Reading a nanobody interface on acylphosphatase

The surface covered by this nanobody, on an acylphosphatase from Apilactobacillus, comprised two helices rich in charged side chains, a proline-containing loop and the start of the following strand. All structures and effects described here were computed predictions, untested by experiment.

Target sequence: MTNKNIEIIILGRVQGVGFRYSTKKVADRMNLNGFVQNLTDGSVLIHVNGEESIVDEFVSEIKDSPTPYGQVDNMKITNINEIHYKGFIIK

Starting nanobody: QWQLVESGGGLVQAGGSLRLSCTASGFAVSKYFQGWYRQTAGNEREWVAFILKVGVIDYADSVKGRFTISRDNAKNTVYLQMNSLKPEDTAVYYCATKRVTGSNVKEYWGQGTPVTVSS

Computed backbone of the complex, before any changes:
């Protein structure tokens, strides 16, 4: 019953392949809060908050890429302070 | 050891329906991504539908509203229900999964099942 608040930086073929859209669909299905955003260096930024086991399942899904043409080459996960998002949005 | 076997393809008139099946062995379909892809002569394979481990589903725009992907975990089988078929849907249909270990991605493909939609 532990909440987890994390930032994820994702490198790979993750822009222009529907990655943010599919990430939002996964987060919504799992009732997670946060956002997904493209960064100018070609990476994807995610902030996500929820129950620890559910957040861990979300990370597993994202790591395998939630799109048919996406590819995750590297993930950097950092614990962060409280997230004050209601629901999960695309920035 | 991981194998995928498609079935259910064939010849159908425009407006008709087909249901494709993809039976997996060596892994549980509930624990991995599954996608349906199709390929016309002289073109690259294109994705048609996918289902994620957590059950999120999506479709290519060209098939939305006509095709439905589903998964039967007890039969270890993924289906593609294809309704309102058009001649443009004529292709060889493949199911696929991927196994991600660390940074390595290995794709597993079925043999393909041909679908011909006549006008």
């Amino acid at each position: 019953m532990t909440n987890k608040n994390i930032e994820i930086i994702i490198l790979g073929r993750v822009q222009g392949v529907g990655f943010r859209y599919s990430t939002k669909k996964v987060a919504d299905r799992m009732n997670l809060n946060g956002f997904v955003q493209n960064l100018t260096d070609g990476s994807v930024l995610i902030h996500v908050n929820g129950e620890e086991s559910i957040v861990d399942e979300f990370v597993s899904e994202i790591k395998d890429s939630p799109t048919p043409y996406g590819q995750v080459d590297n993930m950097k996960i950092t614990n962060i302070n409280e997230i004050h998002y209601k629901g999960f949005i695309i920035k | 050891q991981w194998q995928l076997v498609e079935s259910g393809g064939g010849l159908v008139q425009a407006g008709g329906s087909l249901r494709l099946s993809c039976t997996a062995s060596g892994f549980a379909v509930s624990k991995y991504f599954q996608g349906w892809y199709r390929q016309t002569a002289g073109n690259e394979r294109e994705w048609v539908a996918f289902i994620l481990k957590v059950g999120v589903i999506d479709y290519a725009d060209s098939v939305k509203g006509r095709f439905t992907i589903s998964r039967d975990n007890a039969k270890n089988t993924v289906y593609l229900q294809m309704n309102s078929l058009k001649p443009e849907d004529t292709a060889v249909y493949y199911c696929a999964t991927k196994r991600v270990t660390g940074s390595n991605v290995k794709e597993y493909w079925g043999q393909g099942t041909p679908v011909t939609v006549s006008s």

Numbering runs sequentially along each chain and follows no antibody scheme. At the start, the binder's CDR2 loop lay against the helices, around target K25 and E61. Binder F33, W47 and F50 gathered around target P68, while CDR3 reached target D64. Each candidate was made from, and compared with, the current lead, meaning the best design up to that point.

In silico, K98R in the binder raised affinity for the target, and this candidate became the current lead. The CDR3 lysine had hydrogen-bonded to the backbone of target D64; arginine kept that bond and also reached the backbone of S65, T67 and P68. Its broad guanidinium group can donate hydrogen bonds in several directions, which probably suited the loop's carbonyls.

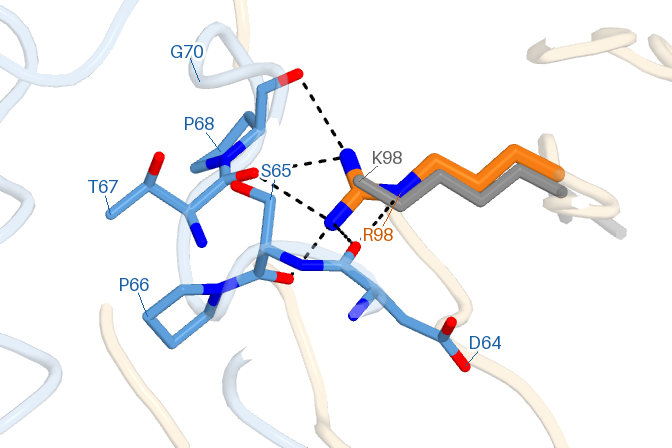
Binder K98R beside target D64, S65, T67 and P68, with the old side chain in gray, the new one in orange and target residues in blue. Each close-up shows one of several predicted models, with close polar atoms joined by dashes; some don't hold up in repeat predictions, and the text doesn't count them.

With L52R, predicted binding dropped sharply, and the mutation was discarded. The CDR2 leucine had rested against target E61 and P66, whereas the arginine candidate could not be placed reliably. A nearby glutamate can make a positive charge look attractive, but this spot seemed to need a compact hydrophobic group.

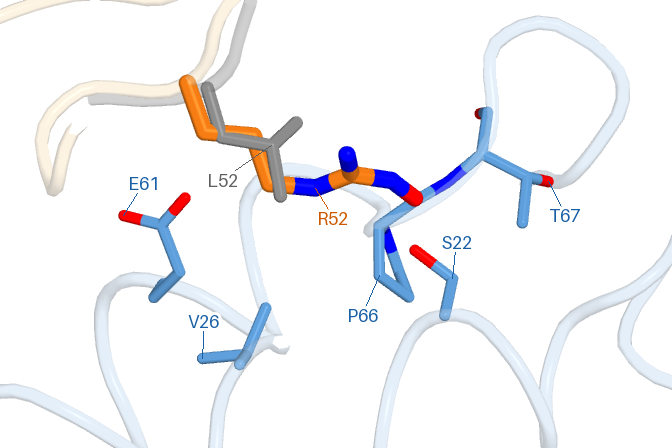
Binder L52R with target S22, V26, E61, P66 and T67.

L52H with D58F likely made a far poorer binder than the current lead, and neither was kept. These CDR2 mutations removed both the leucine touching target E61 and P66 and the aspartate forming a salt bridge with target K25. No dependable binding arrangement emerged, and this candidate alone could not apportion the damage.

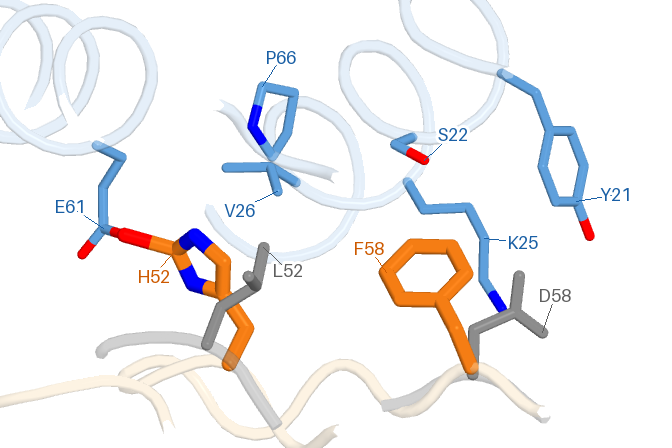
Binder L52H and D58F with target Y21, K25, E61 and P66.

The predicted effect of V105T was an increase in binding, so it joined K98R in the current lead. The CDR3 valine had touched target Q71, while the similarly sized but more polar threonine made no persistent contact with the target. The contacts did not explain the gain.

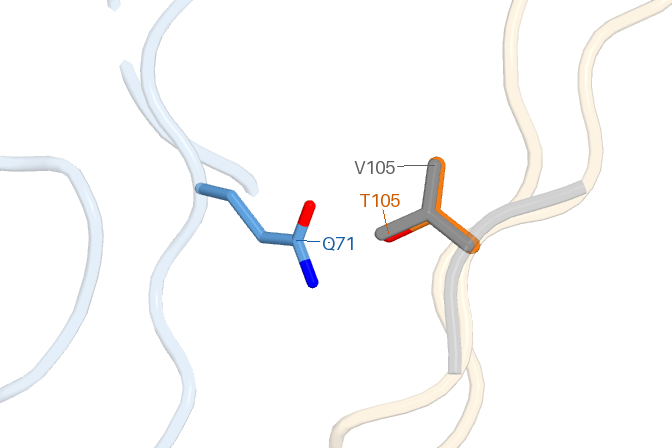
Binder V105T beside target Q71.

In the model, D58K lowered affinity greatly and was set aside. Binder D58 had paired with target K25, and with lysine there the complex had no well-defined geometry. Reversing the charge presumably turned an attraction into a repulsion.

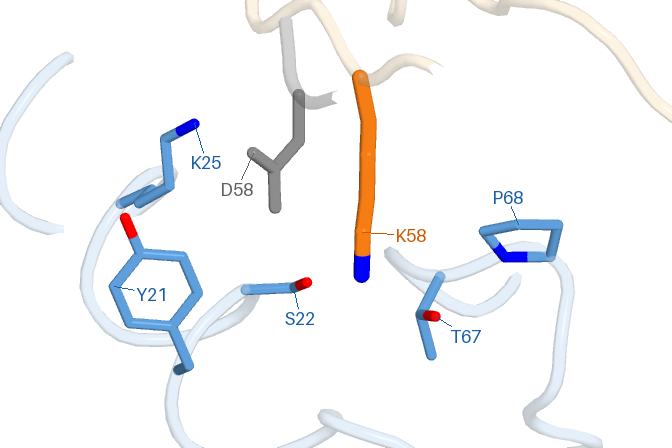
Binder D58K with target Y21, S22 and K25.

Given V56A, computed binding fell steeply, so the valine stayed. This CDR2 side chain had nestled against target K25, V26 and R29, but alanine reached only V26. Lysine and arginine have long hydrocarbon stems that offer useful packing surface. Losing it apparently outweighed a new backbone hydrogen bond between binder S103 and target Q71.

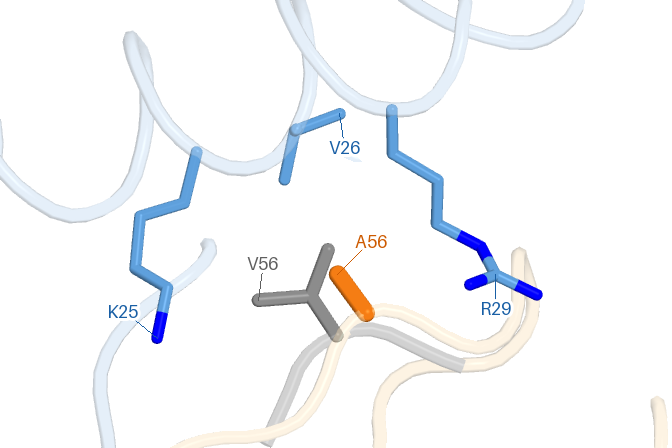
Binder V56A with target K25, V26 and R29.

I57T together with T105Y likely gave a better binder, and both entered the current lead. Binder position 57, in CDR2, kept its backbone hydrogen bond to target K25. Where T105 had lacked a stable partner, tyrosine hydrogen-bonded to the backbone of target K63 and V72 and lay against D64, S65 and Q71. Binder F33 also gained contact with target T67. The reach of the ring and its hydroxyl offered a plausible explanation, although neither mutation was tested alone.

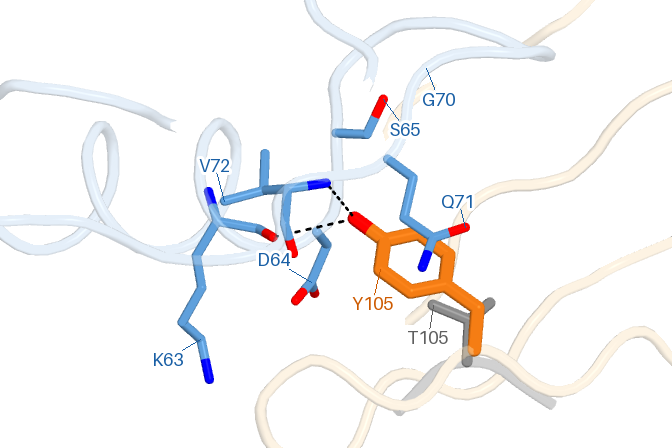
Binder T105Y with target K63, D64, S65, Q71 and V72.

For F50L with R98E, the prediction was a large decrease in binding, and the pair was rejected. Binder F50, in CDR2, had pressed on target P68, and binder R98 had bonded to the backbone around it; afterwards the nanobody's placement was uncertain. Glutamate cannot donate those hydrogen bonds, and leucine lacks a flat face for proline, so either could have contributed.

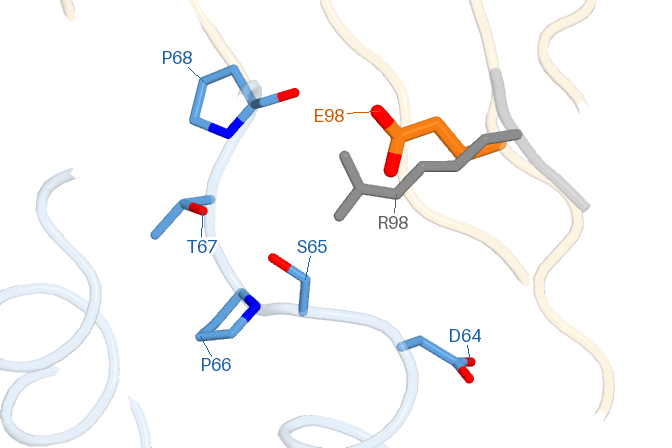
Binder R98E, overlaid on the earlier design's pose, with target D64 through P68.

By computation, K53S reduced affinity severely and was not retained. The CDR2 lysine had hydrogen-bonded to target S60, including its backbone, formed a salt bridge with D64, and held E61 through packing and a backbone hydrogen bond. The serine candidate found no convincing fit, probably because serine had neither the length nor the charge for this acidic patch.

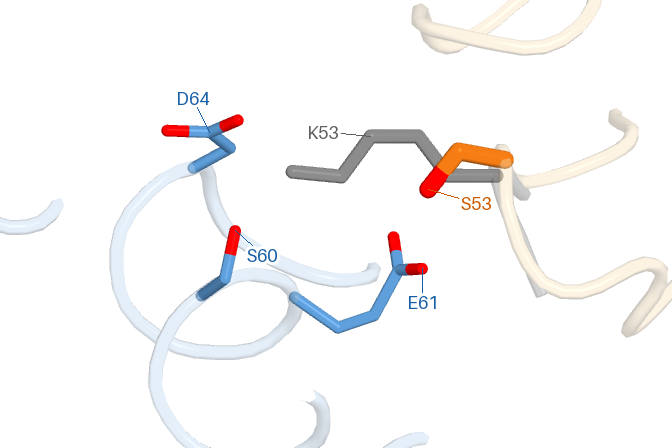
Binder K53S, overlaid on the earlier design's pose, with target S60, E61 and D64.

With D58E and Y105T, modelled binding dropped, leaving the current lead unchanged. Glutamate preserved the salt bridge to target K25 and added contact with Y21, while threonine gave up the tyrosine's hydrogen bonds and packing. Contact with target T67 passed from binder F33 to F50. Losing the tyrosine seemed the likelier cause, but a cost from the longer acid could not be ruled out.

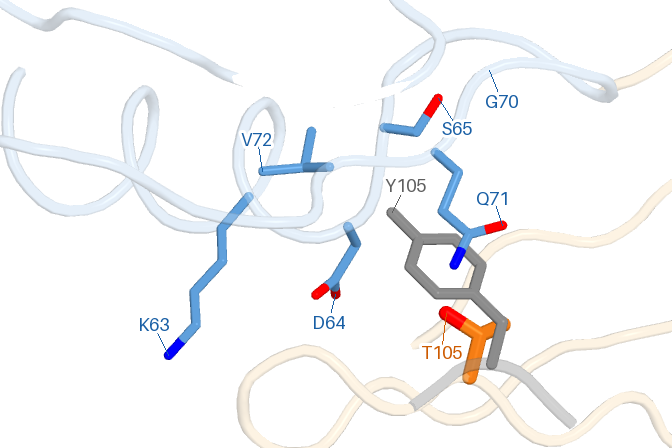
Binder Y105T with target K63, D64, S65, Q71 and V72.

L52H alone likely gave a much poorer binder than the current lead and went no further. With the leucine that met target E61 and P66 replaced, no trustworthy complex was obtained. A rigid, polar ring apparently substituted badly here, and this could have sufficed to explain the earlier result with D58F.

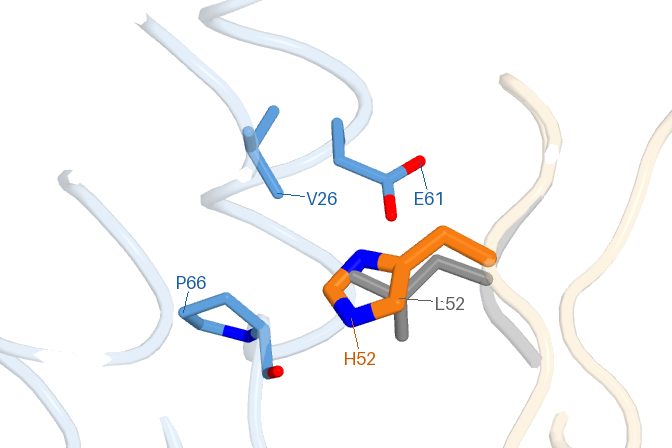
Binder L52H with target V26, E61 and P66.

The computed change for R98S was a large loss of binding, so arginine remained. Its hydrogen bonds had tied CDR3 to the backbone of target D64, S65, T67 and P68, and the serine candidate had no clear position on the target. Serine can donate a hydrogen bond too, but was probably too short to span this loop.

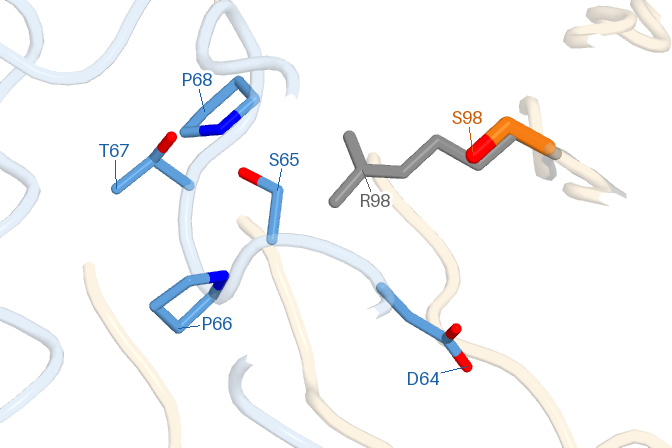
Binder R98S, overlaid on the earlier design's pose, with target D64 through P68.

In silico, V54H with Y105T cut affinity heavily, and both were dropped. In the current lead, binder V54 in CDR2 sat against target M30, E57 and E61, with backbone hydrogen bonds to R29 and E61, while binder Y105 bridged target K63 and V72. The candidate could not be positioned with confidence. Histidine may have crowded the helices, but its effect was inseparable from the loss of tyrosine.

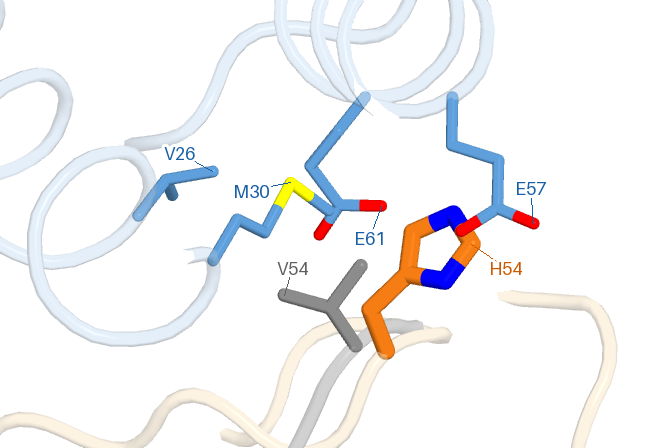
Binder V54H with target V26, M30, E57 and E61.

With R98K and S103G, expected binding fell a long way, and the current lead stood. Of the arginine's backbone partners, lysine retained only target T67. Glycine lost the contact that S103, also in CDR3, had made with target D73, and binder Y105 no longer touched target S65. The result agreed with the earlier preference for arginine over lysine, though the cost of glycine itself remained unknown.

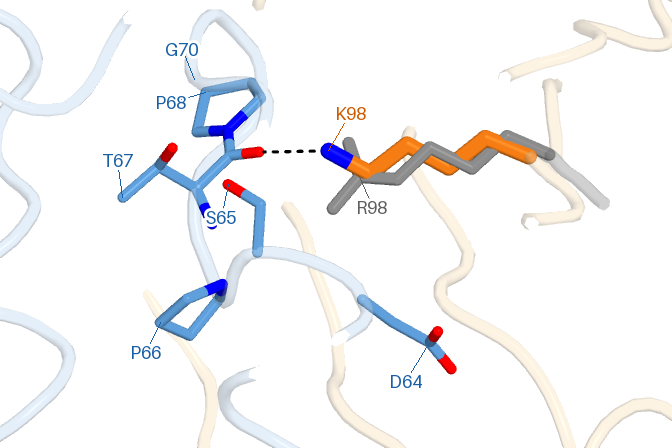
Binder R98K with target D64, S65, T67 and P68.

K53D likely produced a far weaker binder than the current lead and was discarded. The lysine's network with target S60, E61 and D64 gave way to an unresolved binding mode. Aspartate presumably faced repulsion from the acidic residues, although neutral serine had already suggested that simply losing the lysine was costly.

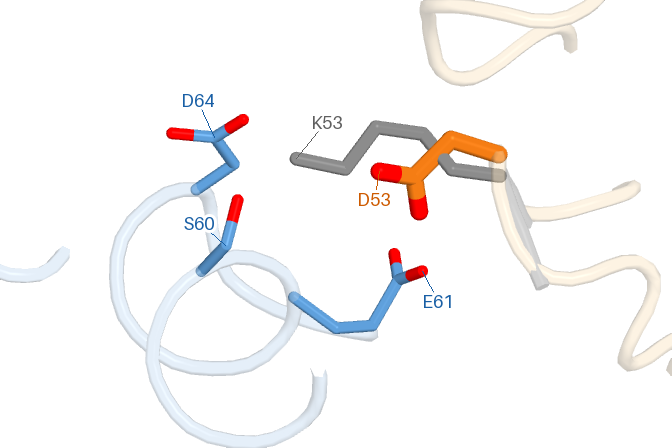
Binder K53D, overlaid on the earlier design's pose, with target S60, E61 and D64.

The prediction for F33W was a large decrease in binding, so phenylalanine was kept. This CDR1 ring had lain against target T67 and P68, whereas tryptophan only grazed D64 and S65. Binder R98 also lost its hydrogen bond to the target S65 backbone, suggesting that the larger ring both fitted poorly and disturbed a neighbour.

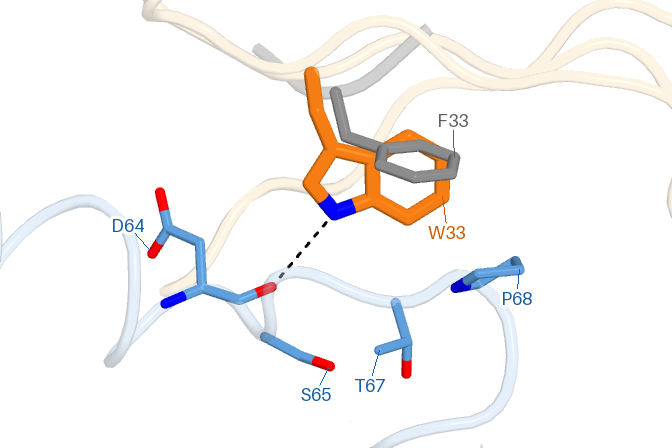
Binder F33W with target D64, S65, T67 and P68.

In the model, L52F lowered affinity drastically and was rejected. Leucine's packing against target E61 and P66 was again replaced by an uncertain complex. Since hydrophobic phenylalanine fared badly along with arginine and histidine, the site probably selected for leucine's size and branched shape, with hydrophobicity alone being insufficient.

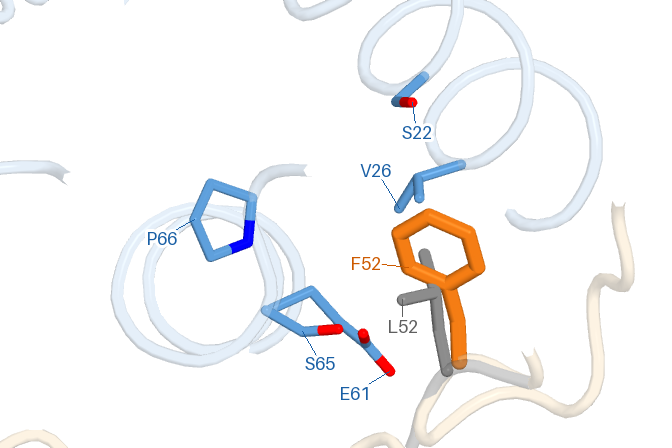
Binder L52F with target S22, V26, E61, S65 and P66.

Given F50V and Y105R, computed binding dropped steeply, and neither was carried forward. Valine made no lasting contact where phenylalanine had met target P68. Arginine merely brushed target K63, D64, S65, G70, Q71 and V72, in place of the tyrosine's hydrogen bonds and packing. Binder F33 also lost touch with target T67, as did binder S103 with target D73. Removing two aromatic rings probably loosened the fit around the loop, though the share of each could not be separated.

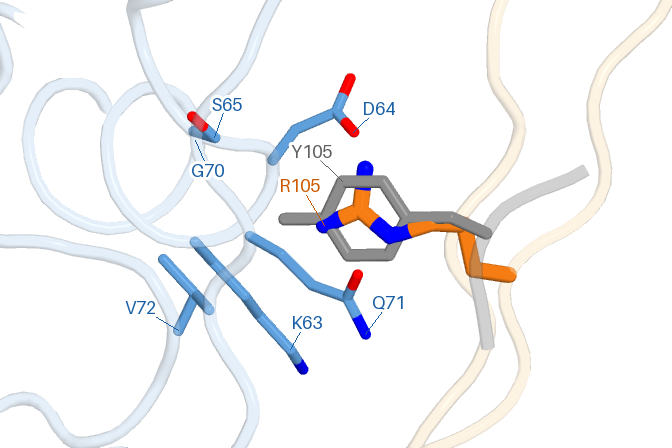
Binder Y105R with target K63, D64, S65, G70, Q71 and V72.

G55P gave a binder predicted to be about on par with the current lead, which kept its glycine. That CDR2 residue had made a backbone hydrogen bond to target R29. Proline leaned against R29 instead, and binder V54 lost its own backbone bond to that residue. The added packing may have roughly offset the lost hydrogen bonds.

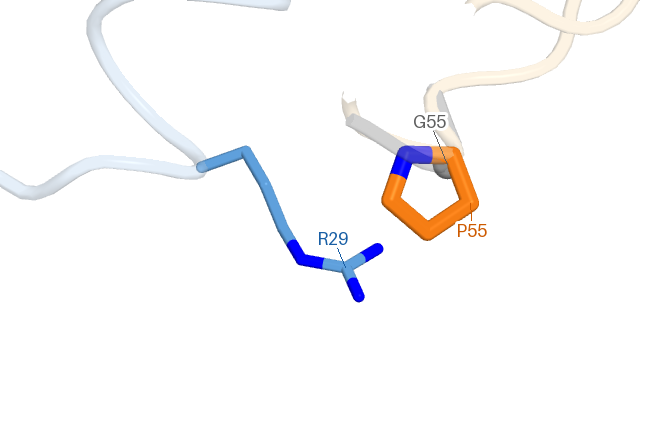
Binder G55P beside target R29.

The best design overall differed from the start by I57T, K98R and V105Y, the last reached by way of threonine. It was predicted to bind far better than the starting nanobody, and its interface was modelled with confidence.

Final nanobody: QWQLVESGGGLVQAGGSLRLSCTASGFAVSKYFQGWYRQTAGNEREWVAFILKVGVTDYADSVKGRFTISRDNAKNTVYLQMNSLKPEDTAVYYCATRRVTGSNYKEYWGQGTPVTVSS

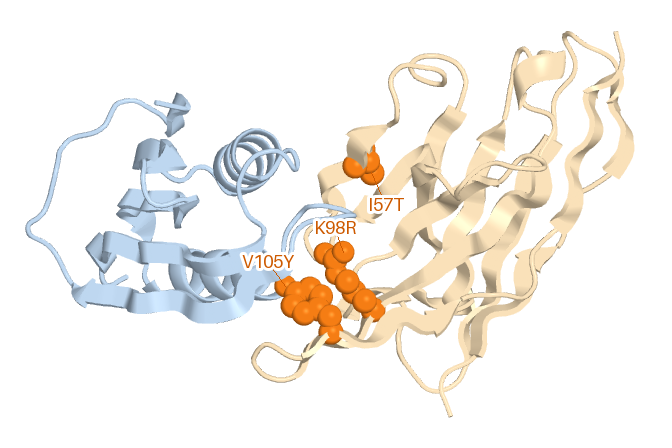
The whole final complex, with the target in pale blue, the binder in pale orange and the side chains that differ from the start as orange spheres.

Against the target's helices, the predictions favored a CDR2 matched in both charge and size. Binder K53 supplied a long, positive side chain for target S60, E61 and D64, and binder D58 an acid for target K25. Between them, binder L52, V54 and V56 provided compact, branched hydrophobic packing. Binder positions 55 and 57, which bonded through their backbones, appeared more tolerant of change.

Along the target's loop and strand, the predictions favored arginine at binder position 98, donating hydrogen bonds to the exposed backbone, and designs with tyrosine at 105, bridging target K63 and V72. The best design also kept the aromatic binder residues F33, W47 and F50 around target P68, although W47 was never varied and F50 changed only alongside other mutations. The changes to avoid in the binder, by these predictions, were reversing the charge at 53 or 58, shortening the side chain at 53, 56 or 98, and putting a bulkier group at 33 or 52.